# Side-chain replacements in a minibinder against a YhcH/YjgK/YiaL family protein

The target was a YhcH/YjgK/YiaL family protein from Lactobacillales.

Target sequence: MELYDMNHLTYTDRQALHRVTAYLKTHDISEDEPGNHPIEEGFFYNVIAYDTTTPDQRVWESHRDYIDIHVPIEGKERIAHNFIAHMTLGDYDPGDDFQASEGPAQSELIIAPGQILVLDREDVHKTGLIVDKSQSIKKAVFKVKYD

Starting binder sequence: MSKIEKLEKEIYELLEELKKDDPALFLKVIAGGLDEEAMEKFYKLFLKKYDVDISYEEFKELMKKARKKFREPFS

Structure prediction before any mutation:
């Protein structure tokens, strides 16, 4: 799990992050409609908008084939995290690259516009959680296929 | 509309109702592979509402596609 501040971005070898930041330099996504936005094979993003809610209304999820890169556009959300080895795993759906799980949170973080969050295969995450009070959020979740 | 397409739309409709009326059951159903009792309960609700002849195994197969649609807000 990697959290970056775009205004104080330091050196990183993370090529998936470089693909996303290069795209953002030449494309203004702030007004994109919710839904799927293809870029090229193995590289796309989903624009997601919802009101933040309580942990009992969200699902723990992880992915195997694609790296998640979360780019907040509007509002802030709390994201719970644990390592996949600590969780009770559901079925993996290869058609959706999705696996739900159950377990406790080991850590939580807040993401807001100007930050980017990278989540790998071992990063089980529960998104869309309230920070102070429920608020409308909008984000892009970039998907970068592993080699 | 094909029989499969109609069944898919009916599943989507019931999932939207469940999301509102019983969010705990909704989450267990869309998670997949964590709670077989929740899945069986949802299947029985579906049969009761739509009066259709579909096996549990066929229903679970259709649910894979429905889960993809309802998981988009999470990823």
């Amino acid at each position: 799990m990697e959290l970056y501040d775009m205004n104080h971005l330091t050196y990183t070898d993370r090529q998936a992050l470089h693909r996303v930041t290069a795209y953002l330099k030449t494309h203004d996504i702030s007004e994109d409609e919710p839904g799927n936005h293809p870029i090229e094979e193995g590289f796309f993003y989903n624009v997601i908008a919802y009101d933040t809610t309580t942990p009992d209304q969200r699902v723990w999820e992880s992915h195997r084939d694609y790296i998640d890169i979360h780019v907040p556009i509007e509002g802030k959300e709390r994201i719970a995290h644990n390592f996949i080895a600590h969780m009770t795993l559901g079925d993996y759906d290869p058609g959706d690259d999705f696996q739900a799980s159950e377990g406790p949170a080991q850590s939580e973080l807040i993401i807001a516009p100007g930050q980017i969050l990278v989540l790998d295969r071992e990063d089980v995450h529960k998104t869309g959680l309230i920070v102070d009070k429920s608020q409308s959020i909008k984000k892009a979740v970039f998907k970068v296929k592993y080699d | 509309m094909s029989k499969i397409e109609k069944l898919e739309k009916e599943i989507y409709e019931l999932l939207e109702e469940l999301k509102k009326d019983d969010p705990a059951l909704f989450l267990k159903v869309i998670a997949g592979g964590l709670d077989e009792e929740a899945m069986e309960k949802f299947y029985k609700l579906f049969l009761k509402k739509y009066d259709v002849d579909i096996s549990y195994e066929e229903f679970k197969e259709l649910m894979k596609k429905a889960r993809k649609k309802f998981r988009e807000p999470f990823s």

All structures were predicted, and the binding outcomes were computed from them rather than measured.

## Step 1: L27D, L34R, R71Y, S75A

In the starting binder, L27 (helix 2) rested against target Q57, R58 and V59, and loop residue L34 against target G90 and A100–E102. R71 (helix 4) formed salt bridges with target D93 and D96 and touched F98, while terminal S75 only grazed the target.

The variant was predicted to bind more weakly, so the starting design remained the parent. It had no reliable pose, possibly because two packing leucines had become charged and the salt-bridging arginine was gone.

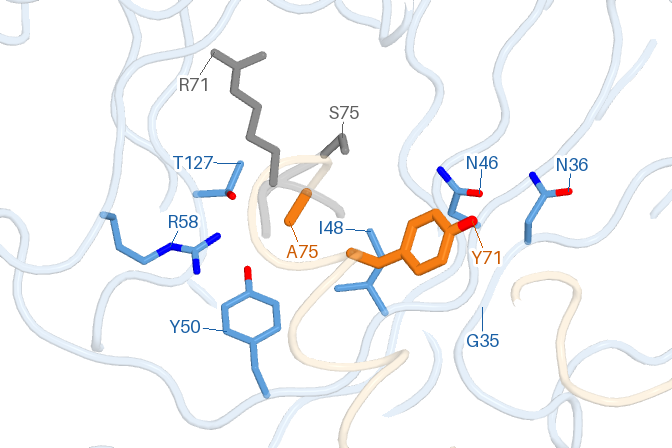
S75A and R71Y near target I48, Y50 and R58, with old side chains gray, new ones orange and target residues blue. Each close-up shows one of several predicted models, with close polar atoms joined by dashes; the text follows the consensus of the predictions, so the two can differ.

## Step 2: L34F, R71E, E72D, P73D

Besides L34 and R71, this step changed two more helix 4 residues: E72, which brushed target I48, and P73, whose backbone hydrogen-bonded to target R58.

The calculation disfavored the set and could not place it confidently. Three consecutive acids near target D93 and D96 may have been repelled.

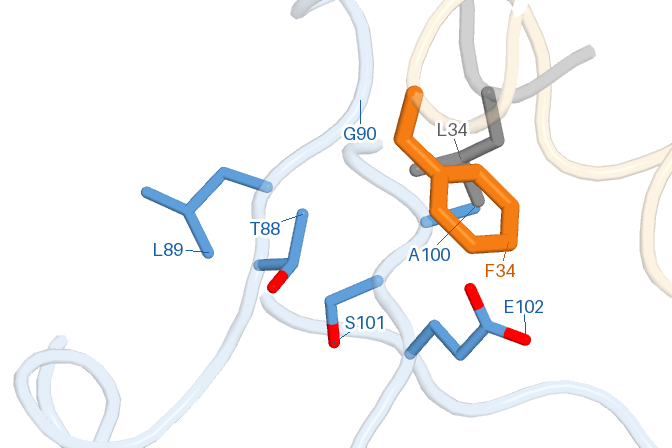
L34F with target G90, A100, S101 and E102.

## Step 3: K20G, A31F, P73D, F74Y

K20 (helix 1) had no steady contact, and A31 (helix 2) grazed target V59, F98 and A100. P73 hydrogen-bonded to target R58. Its helix 4 neighbor F74 lay against target R58 and V59, with a backbone hydrogen bond to T127.

This was a poorer predicted binder. Its pose was uncertain, so no contacts could explain the loss.

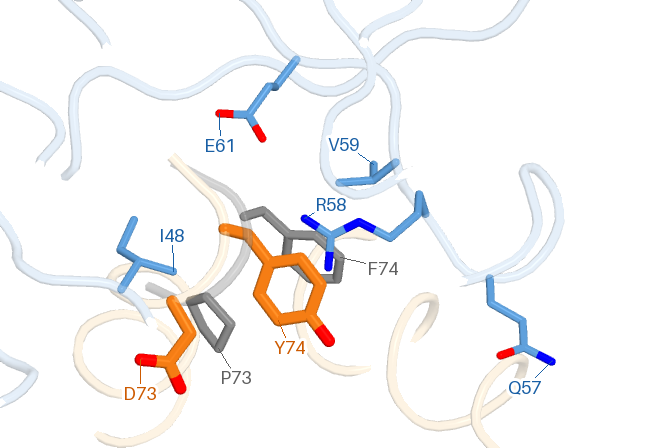
F74Y and P73D with target I48, R58 and V59.

## Step 4: L34V

Only the loop leucine beside target G90 and A100–E102 changed.

The replacement was predicted to weaken binding, and no dependable pose emerged. Valine is also hydrophobic, but it is shorter and branches next to the backbone, which may have suited this loop less well.

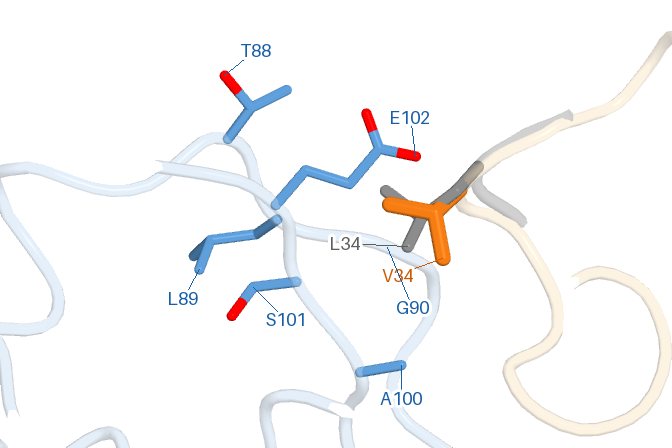
L34V with target G90 and A100–E102.

## Step 5: G33S, R71V, E72I, F74E

Loop residue G33 lightly touched target G90 and D91, as E72 did target I48. R71 paired with target D93 and D96, and F74 covered target R58 and V59.

Predicted binding weakened, with no trustworthy placement. Losing both the salt bridges and the aromatic packing was a plausible cause.

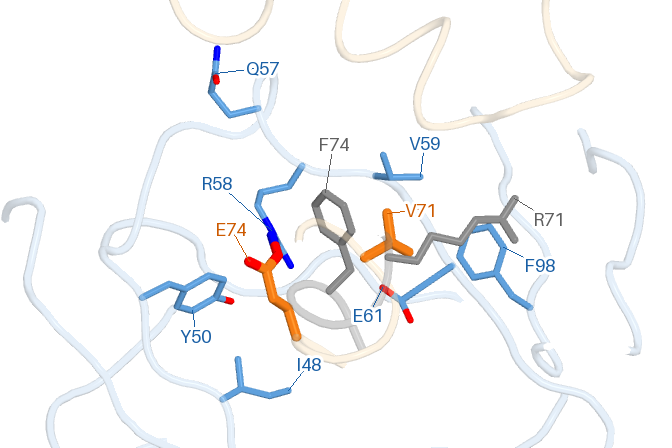
F74E and R71V with target R58, V59 and F98.

## Step 6: R71S, F74P

These replacements removed the arginine that reached target D93 and D96 and the ring beside target R58 and V59.

The pair was disfavored by the calculation, and the pose was unresolved. Serine cannot form salt bridges, and proline restricts the backbone; either could have contributed.

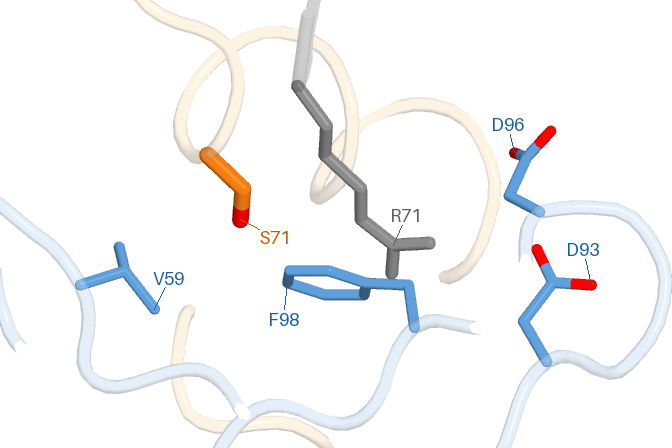
R71S with target D93, D96 and F98.

## Step 7: L27E, K68R, E72I, F74E

L27 and F74 both contacted target R58 and V59. K68 (helix 4) leaned on target D96, and E72 skimmed target I48.

The result was a poorer predicted binder without a reliable pose. Putting acids in place of two hydrophobic contacts probably mattered more than the conservative K68R, though nothing was tested separately.

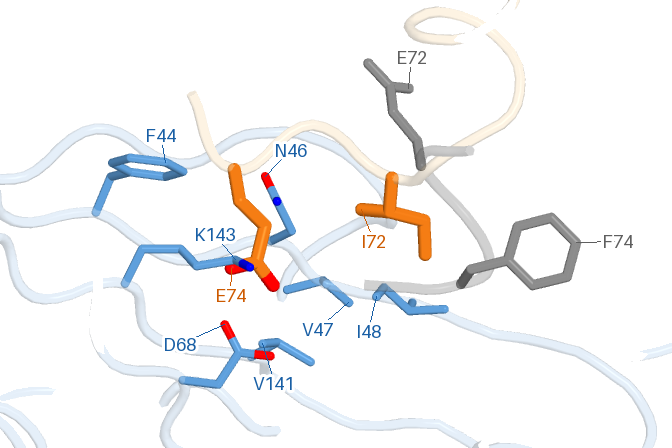
F74E and E72I, with the variant overlaid on the earlier design's pose, near target N46, I48 and K143.

## Step 8: P73M, F74M

Methionines replaced P73 and F74, whose backbones had hydrogen-bonded to target R58 and T127, respectively.

This design was predicted to bind far more tightly and became the parent. M73 grazed target I48 and Y50, M74 took over the backbone bond to target R58, and the S75 backbone bonded to target Y50 and K139. A31 now met target V59, and a backbone bond to target D91 moved from binder G32 to G33. Flexible methionines may have let the C-terminus settle better, even though E72 came close to the like charge of target D96.

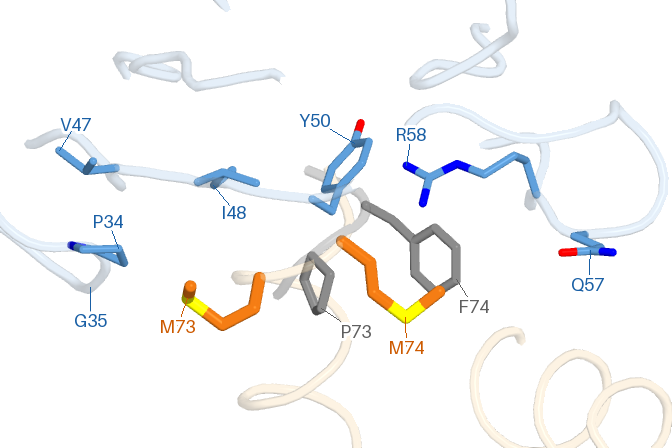
F74M and P73M with target I48, Y50 and R58.

## Step 9: A31F, M73Y, M74Y, S75D

In the new parent, A31 touched target V59 and M73 skirted target I48 and Y50. M74 and S75 supplied the backbone bonds to target R58, Y50 and K139.

The calculation strongly disfavored the variant and found no convincing pose. Three added aromatic rings may have crowded the interface, although the terminal aspartate was also suspect.

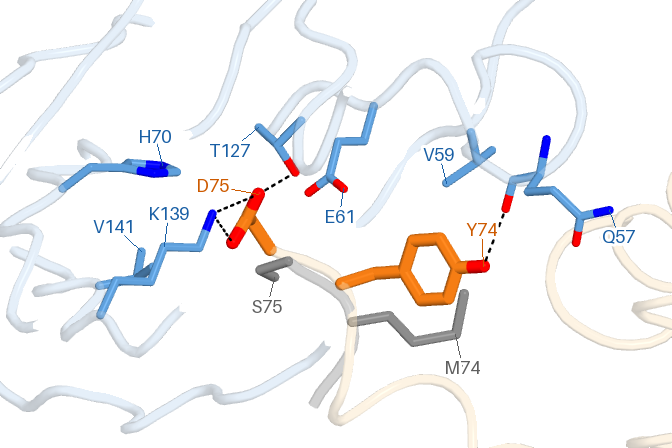
S75D and M74Y with target V59, E61 and K139.

## Step 10: A38E

A38, in helix 3, had no steady contact with the target.

The replacement was predicted to strengthen binding and was carried forward. E38 made no steady contact either, so the effect appeared indirect. R67 (helix 4) gained a salt bridge to target D93, and M73 settled against target G35 and I48. Meanwhile, binder A31, G33 and L34 lost their respective contacts with target V59, D91 and G90.

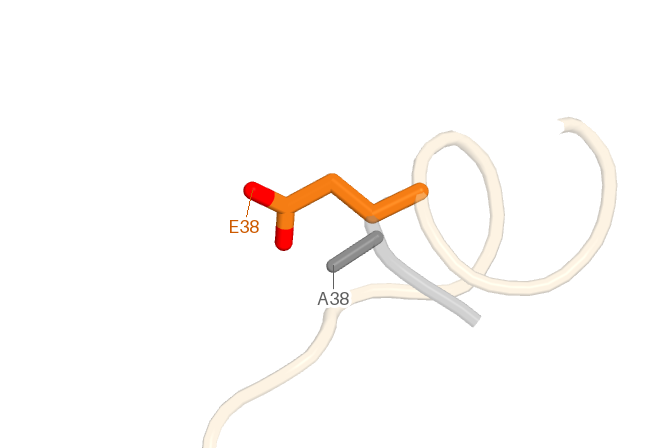
A38E, with the old binder overlaid on the new pose and no target residue close enough to draw.

## Step 11: I30W, M73F, M74F, S75Q

I30 (helix 2) contacted target V59, and M73 lay against target P34, G35 and I48. M74 and S75 held their backbone bonds to target R58, Y50 and K139.

This variant was predicted to bind far more weakly and could not be placed reliably. As in step 9, bulky rings may have fitted poorly, but S75 had again changed alongside them.

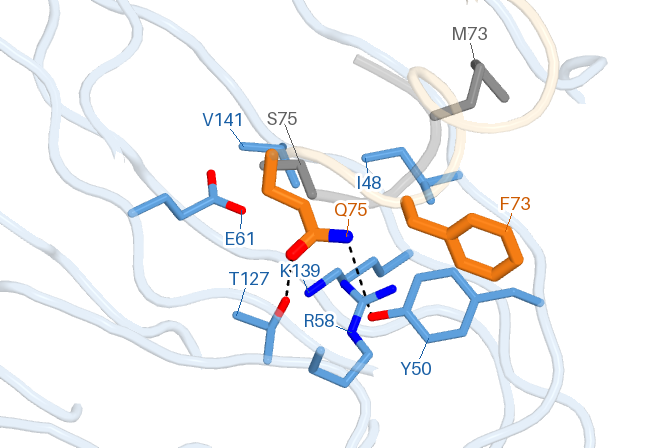
S75Q and M73F with target I48, Y50 and K139.

## Step 12: L14F, P23N, F70Q, E72Q

L14 (helix 1), P23 (helix 2) and F70 (helix 4) lacked steady target contacts. E72 brushed target N46 and I48.

Together, the replacements gave a better predicted binder, which became the parent. N23 now touched target Q57, Q72 kept the same light contacts, and F14 and Q70 had no steady ones. The added contact may have helped, as may removing an acid near the target's aspartates, but neither was isolated.

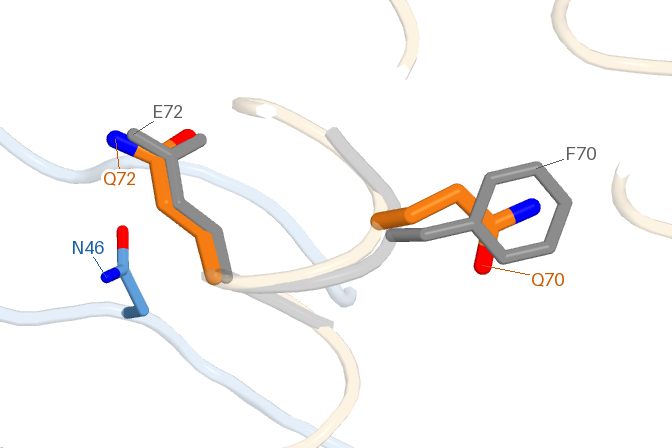
E72Q and F70Q with target N46.

## Step 13: A31E, S75D

A31 just reached target F98 and A100, while the S75 backbone bonded to target Y50 and K139.

Predicted binding was much weaker, and the pose was uncertain. Glutamate may have been unsuited to the nonpolar neighbors of position 31, or aspartate may have disturbed the terminal hydrogen bonds.

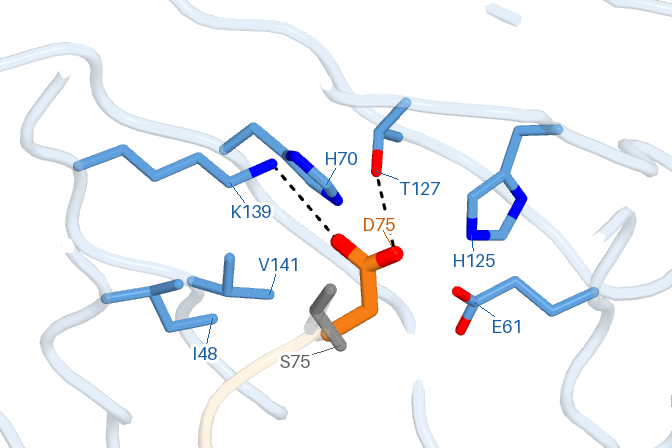
S75D with target E61, H70 and K139.

## Step 14: K68H, S75M

K68 rested on target D96, and S75 tied the chain end to target Y50 and K139.

The pair was predicted to weaken binding. H68 kept the contact with target D96 and added a hydrogen bond, and L27 regained target V59. However, M75 made no steady contact, N23 left target Q57, and R67 lost its bridge to target D93. Methionine was perhaps too large for the terminal site.

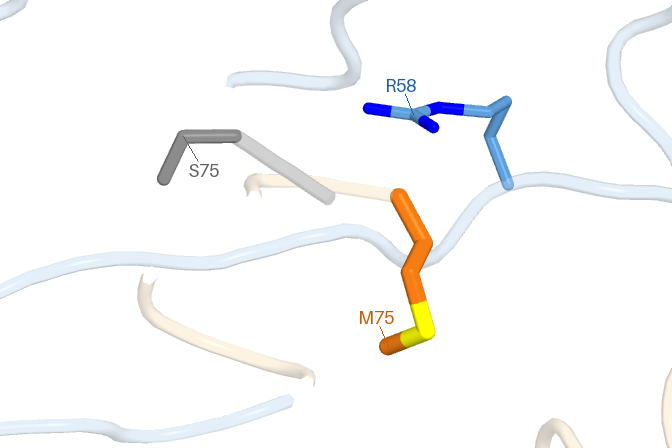
S75M near target R58, with the old binder overlaid on the new pose.

## Step 15: E40K

This replacement reversed the charge of a helix 3 residue with no steady target contact.

Predicted binding was essentially unchanged, and the parent was kept. K40 also stayed clear of the target, which probably explained the indifference.

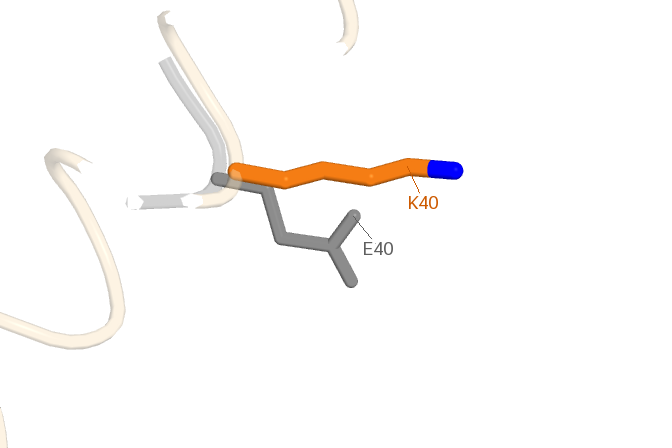
E40K, with no target residue close enough to draw.

## Step 16: L27T, A31L, K68H, M73T

L27 contacted target Q57 and R58, and A31 grazed target F98 and A100. K68 met target D96, and M73 lay on target P34 and G35.

The variant was a far poorer predicted binder, with no dependable pose. Short, polar threonines may have failed to replace the packing of leucine and methionine, though the other replacements could have contributed.

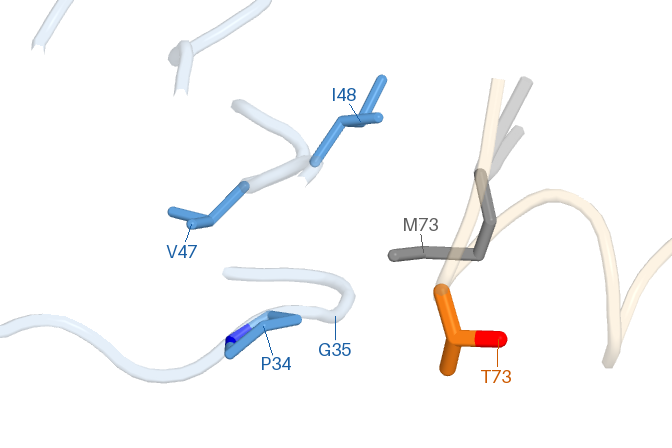
M73T with target P34, G35, V47 and I48.

## Step 17: R67V

R67 formed a salt bridge with target D93.

The calculation rated the variant about the same, so the parent retained R67. V67 had no steady contact. The bridge seemed dispensable, perhaps because R71 also engaged target D93.

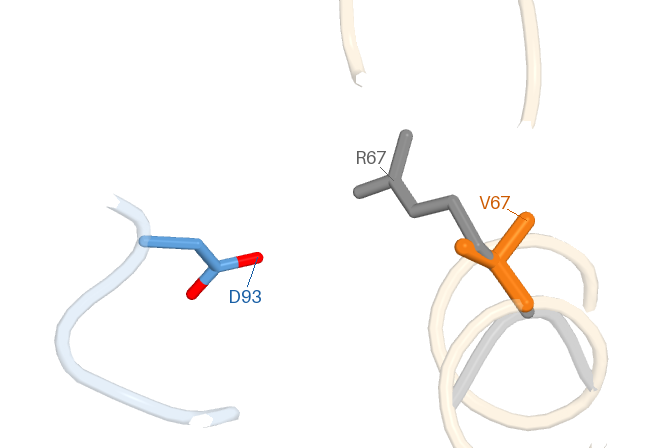
R67V with target D93.

## Step 18: L27V, R71V

L27 lay against target Q57 and R58. R71 bridged target D93 and D96 and touched F98.

The two valines were predicted to weaken binding greatly. V27 reached only target Q57 and V71 only target F98. R67, M74 and S75 gained contacts with target D96, V59 and E61, respectively, but S75 lost its bond to target Y50. The missing R71 salt bridges were a likely cause, though not separable from the shortening at position 27.

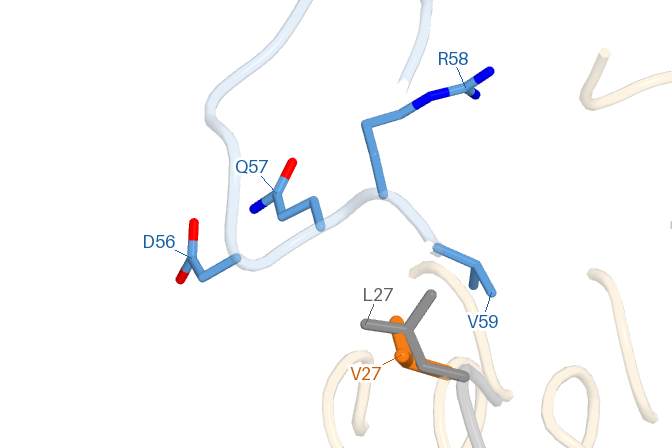
L27V with target Q57, R58 and V59.

## The final design and what the predictions favored

The best design came from step 12 and carried L14F, P23N, A38E, F70Q, E72Q, P73M and M74M. It was predicted to bind far more tightly than the start, with a confidently modelled interface.

Final binder sequence: MSKIEKLEKEIYEFLEELKKDDNALFLKVIAGGLDEEEMEKFYKLFLKKYDVDISYEEFKELMKKARKKQRQMMS

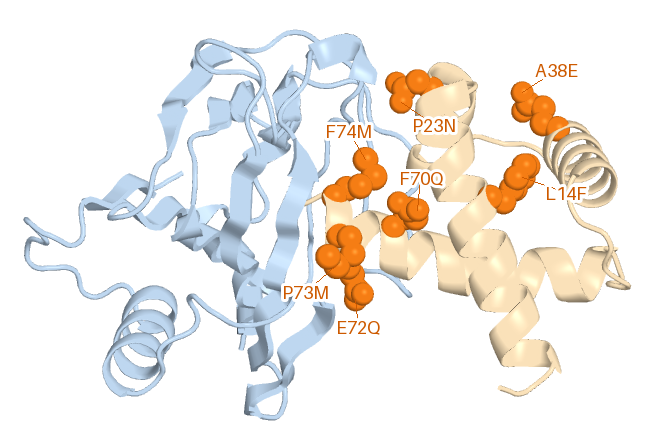
The final complex, with the target pale blue, the binder pale orange and side chains that differ from the start as orange spheres.

The predictions favored an interface carried by helix 4 and the C-terminus. Arginine at binder position 71 suited target D93, D96 and F98, offering both positive charge and a long stem for packing. K68 added contact with target D96, while R67 was optional. Flexible, hydrophobic methionines were favored as a pair at 73 and 74, with M73 on target P34 and G35 and the M74 backbone bonded to target R58. A small serine at 75 accompanied backbone bonds to target Y50 and K139. On helix 2, hydrophobic L27 met target Q57 and R58, and polar N23 also met Q57. Glutamate at 38 was favored without a steady contact of its own.

The calculation disfavored designs that removed R71, shortened or charged L27, enlarged A31, replaced S75, or introduced acids or aromatic rings at 73 and 74. These cautions all came from combined replacements; only L34V was disfavored on its own, in the starting design.